A minibinder against a C2 domain-containing protein from Brassicales

The starting design is a 68-residue minibinder that sets three helices against its target, a C2 domain-containing protein from Brassicales.

Starting design: ELSLWRLVFLMRGARSAEDAERYYEEARRRLAEKLRATGDKIDKKIQRAMFKSLRRLFEERMEEIRRQ

Target, possibly one domain of the full protein: MEDLVGLLRIRVKRGMNLVSRDSQSSDPFVVVTMGSQTLKTHRVENNCNPEWNDELTLAFNDHNQPVILEVYDKDTFTSHDKMGDAEIDIRPFLEIQAMGLQDLPDGTEVKRVKPSTDNCLAQESRIAFSNGKIVQDMVLKLRNVESGDVEIQIEWISVP

Co-folded model of the target and the binder:
């Protein structure tokens, strides 16, 4: 509590072209970790293009801890059910959020972040002003798997 | 080696005018450096808005310090 800087809200929108682990389709869910925090979405049955639309909220304390997204089949956290993973690079988002931008038209694009070897972006990621706040839309290319992307949106929630 | 976001955080929480100004000047230099590196990726109007907002945050903290 005393080290809390703010809240990082991650909306886990959907998966796209997720792998299947057997002859039947997968029942995927997403796990997001940051330090000791672990949050997960609900499971979407029998679907390799699931729409989760869950919001996961992390307490941010600036201890330089990576934000990791993993996709699993069914209810296990074991590696034999893993359908890929990615790191969510929040650094560009935090830099823009820190500027305290105000009074921009809704939809104003502030910055685009390009895919690179240092991030897990599948395509250019947009940081924009929406409804009085900064949001970032990302499509993450999953690692350690033959296919699969996950679409998310991140935003900041200030604490008084 | 502090990140830009950390510099702004420290500026906004600084207890003395001297510390607030030091963090502000460093944050301003770091922002200019980052914008130069990104080139045409950020609209010039948005770049100006960033500098204006950074200065506003600094002036708000300076006023809070004067009111102590």
């Amino acid at each position: 509590m005393e080290d809390l800087v703010g809240l990082l809200r991650i909306r886990v929108k959907r998966g796209m072209n997720l792998v299947s682990r057997d002859s039947q389709s997968s029942d995927p869910f997403v796990v997001v970790t940051m330090g000791s925090q672990t949050l997960k979405t609900h499971r979407v049955e029998n679907n390799c293009n699931p729409e989760w639309n869950d919001e996961l909220t992390l307490a941010f304390n600036d201890h330089n801890q990576p934000v990791i997204l993993e996709v699993y089949d069914k209810d296990t956290f074991t590696s034999h059910d893993k359908m890929g993973d990615a790191e969510i690079d929040i650094r560009p988002f935090l830099e823009i959020q820190a500027m305290g931008l105000q009074d921009l038209p809704d939809g104003t694009e502030v910055k685009r972040v390009k895919p690179s070897t240092d991030n897990c972006l599948a395509q250019e990621s947009r940081i924009a002003f929406s409804n009085g706040k900064i949001v970032q839309d990302m499509v993450l290319k999953l690692r350690n798997v033959e296919s699969g992307d996950v679409e998310i949106q991140i935003e900041w929630i200030s604490v008084p | 080696e502090l990140s830009l976001w950390r510099l702004v955080f420290l500026m906004r929480g600084a207890r003395s005018a001297e510390d607030a100004e030091r963090y502000y000047e460093e944050a301003r230099r770091r922002l200019a450096e980052k914008l130069r590196a990104t080139g045409d990726k950020i609209d010039k109007k948005i770049q100006r808005a960033m500098f204006k907002s950074l200065r506003r945050l600094f002036e708000e903290r300076m006023e809070e310090i004067r009111r102590q």

However plausible, the structures and binding effects here are all computed, not measured.

From the binder's first helix, Trp5 lies against target Val5, Phe60, Asp62 and Leu94, and Arg6 forms a salt bridge with target Asp62. From the second, Lys34 pairs with target Glu95. Binder Leu4, Leu31 and Met50, one from each helix, meet Met99 on a target helix, while binder Ser53 and Arg56 hydrogen-bond to the target backbone where that helix becomes a loop. Each candidate is built on the baseline, the best design so far, and compared with it.

With tyrosine in place of Trp5 and glycine in place of Ser53, the first candidate ranks better. Tyrosine keeps the tryptophan's neighbours, while glycine gives up hydrogen bonds to target Met99 and Gly100. Nearby, binder Leu54 gains a backbone hydrogen bond with target Met99, binder Met50 reaches target Leu101, and binder Arg56 hydrogen-bonds to target Gln102. Glycine may let the third helix sit closer, but neither change is tested alone. Both enter the baseline.

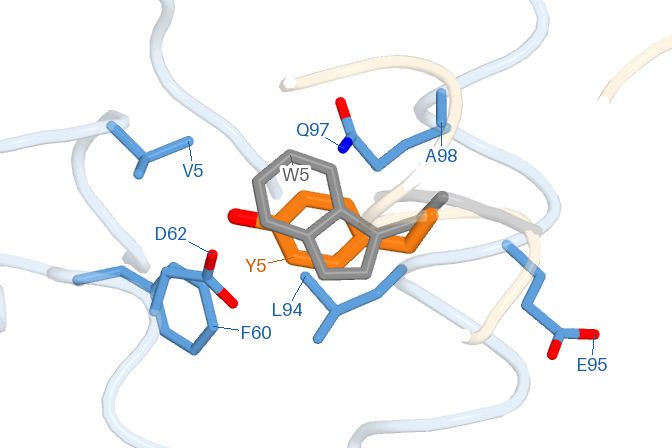
Tyrosine in place of Trp5 near target Val5, Phe60, Asp62 and Leu94, with the old side chain gray, the new one orange and target residues blue. Here and below, any dashes link polar atoms that lie close in one sampled model; the text goes by what most predictions agree on, which may be fewer bonds.

Isoleucine in place of Leu4 leaves the ranking about level. It keeps target Met99 and loses target Glu95, suggesting that the latter contact matters little. Leucine stays.

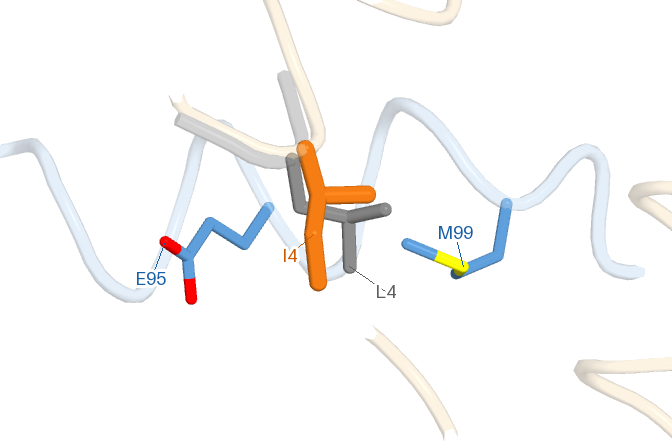
Isoleucine in place of Leu4, beside target Glu95 and Met99.

Asparagine in place of Leu31, with methionine in place of Arg56, is predicted to destabilize the complex greatly. Asparagine hardly reaches target Met99, and methionine rests against target Gln102 without arginine's hydrogen bonds to it and to Gly100. Either loss could be responsible, and neither change is kept.

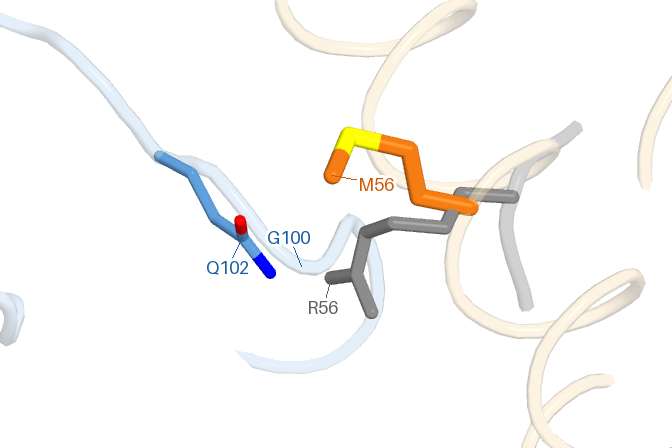
Methionine in place of Arg56, beside target Gly100 and Gln102.

Methionine in place of Leu4 and arginine in place of Phe9 come out about even with the baseline, which stands. Methionine keeps the leucine's contacts. Arginine, also on the first helix, stays against target Val5 and adds a salt bridge to target Asp62, with no evident net benefit.

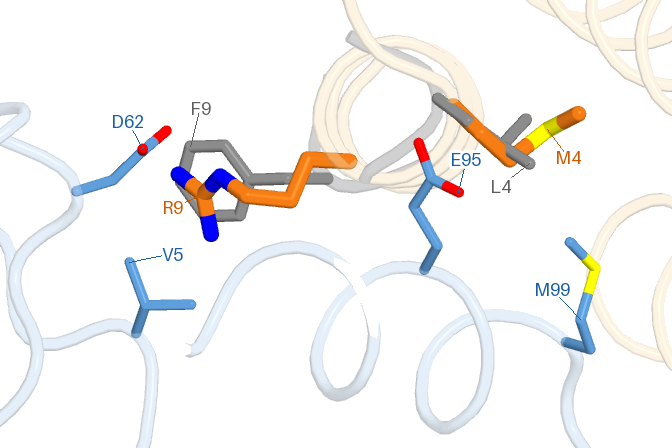
Methionine in place of Leu4 and arginine in place of Phe9, with target Val5, Asp62, Glu95 and Met99.

With methionine in place of Phe9 and arginine in place of Lys34, the modelled interface deteriorates. Methionine only grazes target Val5, and arginine keeps the salt bridge to target Glu95 without lysine's close packing. Looser contact at either site may explain the result, and both changes are dropped.

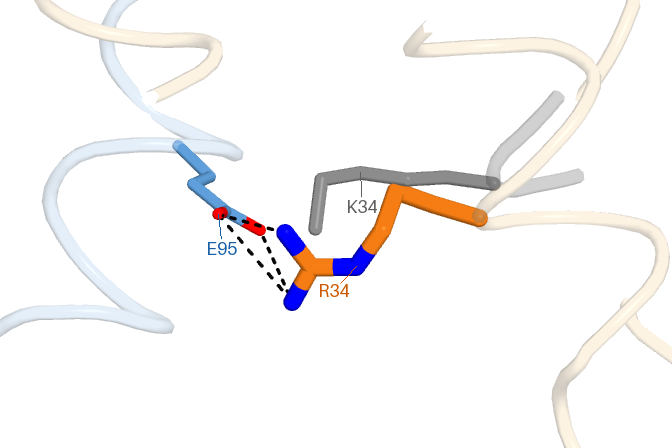
Arginine in place of Lys34, beside target Glu95.

Threonine in place of Arg56 ranks worse and is set aside. The short side chain loses the hydrogen bonds to target Gly100 and Gln102 and scarcely meets the loop. As a lone change, it suggests that arginine's reach and hydrogen-bond donors are useful here.

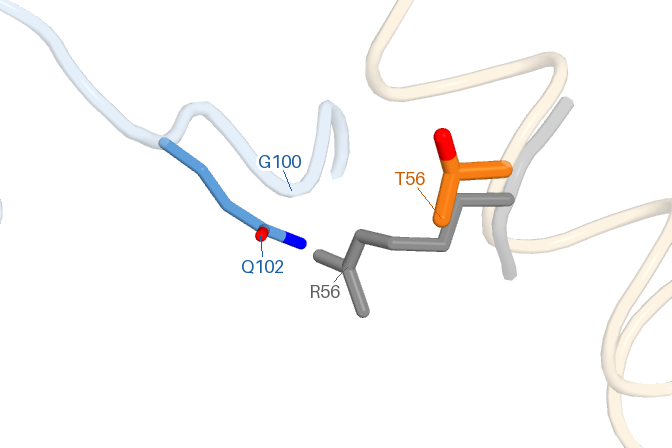
Threonine in place of Arg56, with target Gly100 and Gln102.

Arginine in place of Lys34, now with valine in place of Gly53, comes out far behind in the prediction and is discarded. No reliable bound arrangement emerges, so new contacts cannot be read. The earlier Arg34 candidate still docked, which hints that branched valine crowds target Met99 and Gly100, though valine is not tested alone.

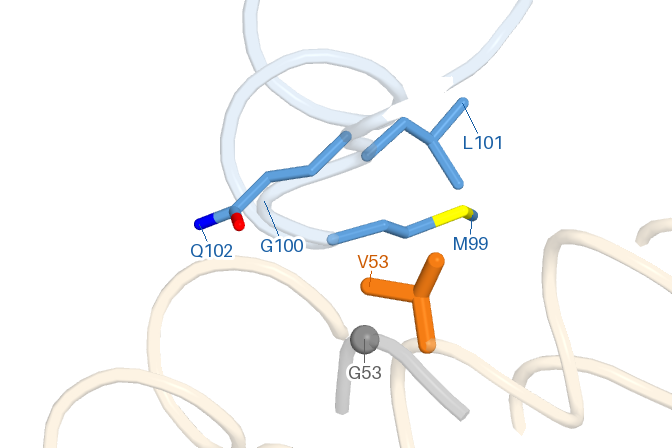
Valine in place of Gly53, near target Met99, Gly100, Leu101 and Gln102.

Methionine in place of Lys34 and leucine in place of Ile42 are predicted to destabilize the complex. Uncharged methionine forfeits the salt bridge to target Glu95, and binder Leu57 slips off target Gly100. Leucine, in a binder loop, makes fuller contact with target Val110, apparently without making up the difference. The baseline holds.

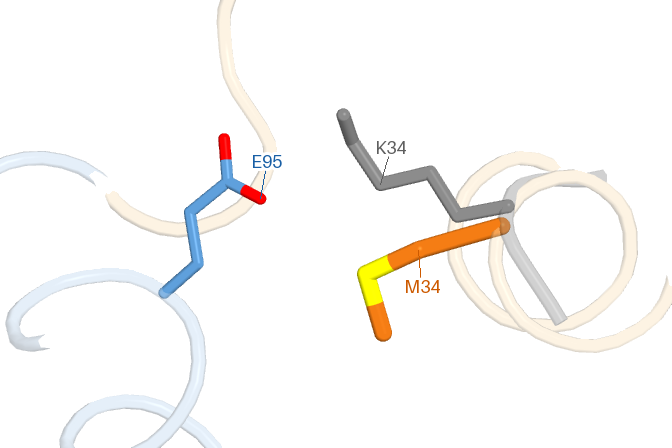
Methionine in place of Lys34, beside target Glu95.

Tryptophan in place of Ala49 ranks far worse, and the binder can no longer be placed with confidence. The alanine, on the third helix, just brushes target Leu101 and Leu104, so there is probably too little room for an indole ring. Alanine stays.

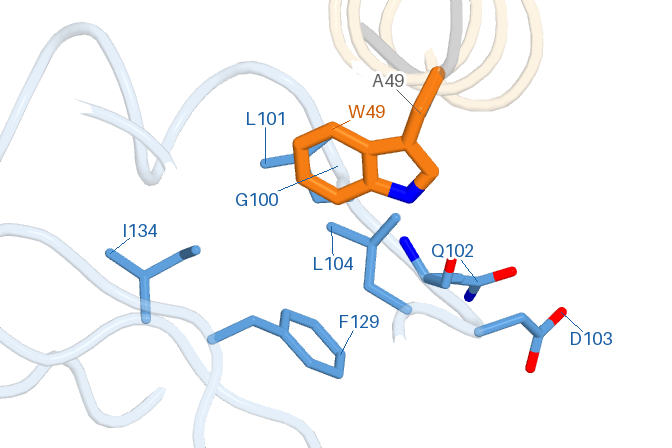
Tryptophan in place of Ala49, overlaid on the baseline's pose near target Leu101, Leu104, Phe129 and Ile134.

Serine in place of Val8 and glutamate in place of Leu31 fall far behind in the prediction, with no dependable docking. The original side chains, which are retained, cover target Ala98 and Met99 respectively. Polar groups probably suit this nonpolar patch poorly, although the two effects cannot be separated.

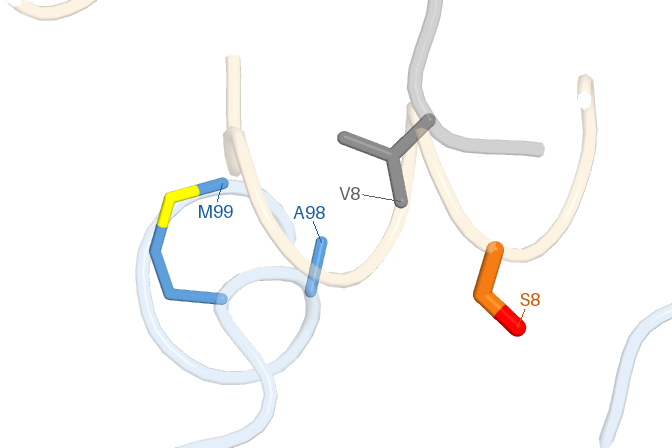
Serine in place of Val8, overlaid on the baseline's pose beside target Ala98 and Met99.

With glutamine in place of Leu57, the modelled interface improves greatly. On the third helix, leucine simply rested against target Gly100, whereas glutamine hydrogen-bonds to the backbone of target Ala98 and Met99. Carbonyls at the end of a helix often lack partners within it, and the amide plausibly supplies them. Gln57 joins the baseline.

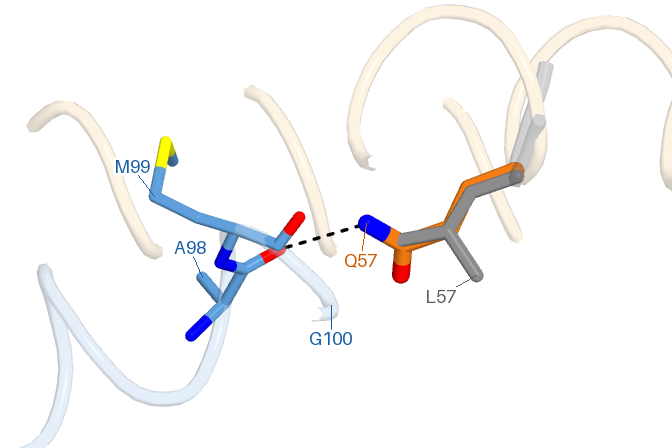
Glutamine in place of Leu57, with target Ala98, Met99 and Gly100.

Arginine in place of Gly13 and valine in place of Ile46 come out ahead in the prediction, and both are carried forward. Position 13, on the first helix, has no consistent target contact before or after. Valine, on the third, keeps target Val110 and loses target Thr108. These contacts do not explain the gain.

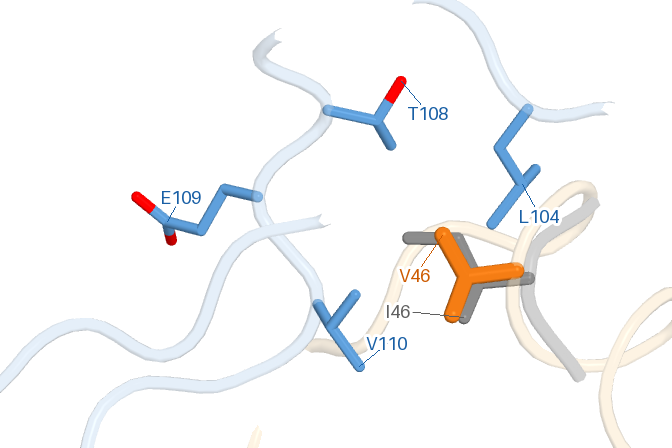
Valine in place of Ile46, near target Leu104, Thr108 and Val110.

Leucine in place of Arg28 and glutamate in place of Gly39 make little difference to the ranking and are not adopted. Position 28, on the second helix, has no lasting target contact either way. The loop glutamate skims target Lys114, while binder Asp40 comes near the like-charged target Glu124, possibly offsetting any attraction.

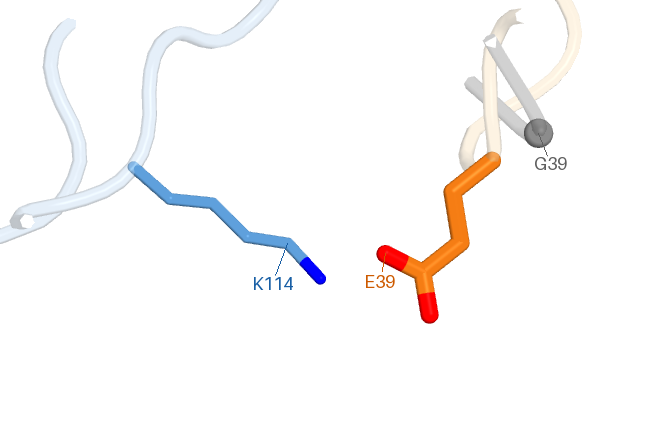
Glutamate in place of Gly39, near target Lys114.

Isoleucine in place of Arg6 with lysine in place of Leu31 is predicted to destabilize the complex severely, leaving its geometry uncertain. Isoleucine cannot form the salt bridge to target Asp62, and lysine would bring a charge against target Met99. Either could account for the drop, and neither is kept.

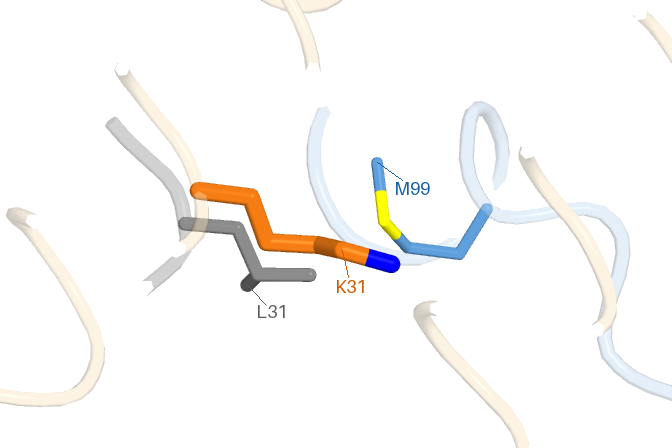
Lysine in place of Leu31, beside target Met99.

Phenylalanine in place of Leu4 and glutamine in place of Arg6 rank worse, so the baseline is unchanged. The ring adds target Ala98 to the leucine's contacts, while glutamine reduces the salt bridge with target Asp62 to a hydrogen bond. The lost charge is a plausible cause, but the bulkier ring may contribute.

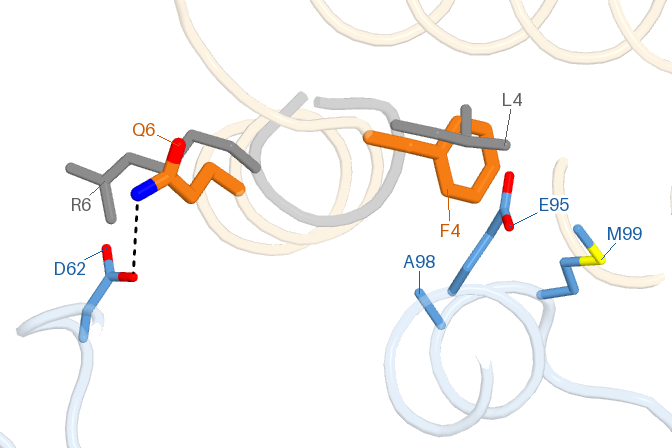
Phenylalanine in place of Leu4 and glutamine in place of Arg6, with target Asp62, Glu95, Ala98 and Met99.

Isoleucine in place of Val8 ranks about the same and is not taken up. It still meets target Ala98. Binder Tyr5 gains contact with that alanine and binder Lys45 with target Pro105, while binder Leu4 loses target Met99, shifts that seem to balance.

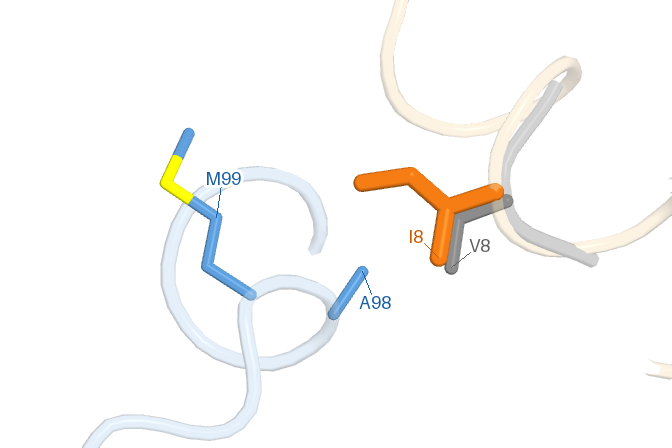
Isoleucine in place of Val8, beside target Ala98 and Met99.

The best design overall carries Tyr5, Arg13, Val46, Gly53 and Gln57. It ranks far better than the start, and its interface is predicted with confidence.

Final design: ELSLYRLVFLMRRARSAEDAERYYEEARRRLAEKLRATGDKIDKKVQRAMFKGLRRQFEERMEEIRRQ

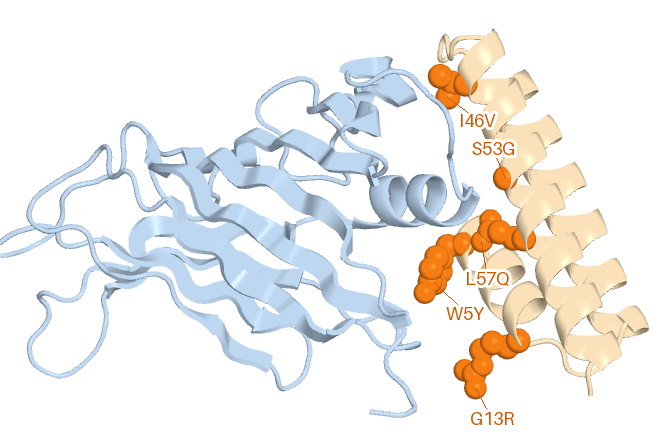
The final complex, with the target pale blue, the binder pale orange and side chains that differ from the start as orange spheres.

The predictions favor a binder that covers target Ala98 and Met99 with nonpolar side chains, here Leu4, Val8, Leu31 and Met50, and offers long hydrogen-bond donors to the adjoining backbone. Binder Gln57, bonded to target Ala98 in the final model, is the clearest single gain, and binder Arg56 serves target Gly100. On the flanks, they favor keeping binder Arg6 and Lys34 opposite target Asp62 and Glu95, with an aromatic ring at binder position 5 against target Phe60 and Leu94.

Binder positions 4 and 8 accept similar aliphatic residues, while positions 49 and 53, facing the target loop, appear best kept small. The predictions argue against bulk there, against giving up either salt bridge or the hydrogen bonding of Arg56, and against polar or charged residues at binder position 31. Of these cautions, only those for positions 49 and 56 rest on single changes.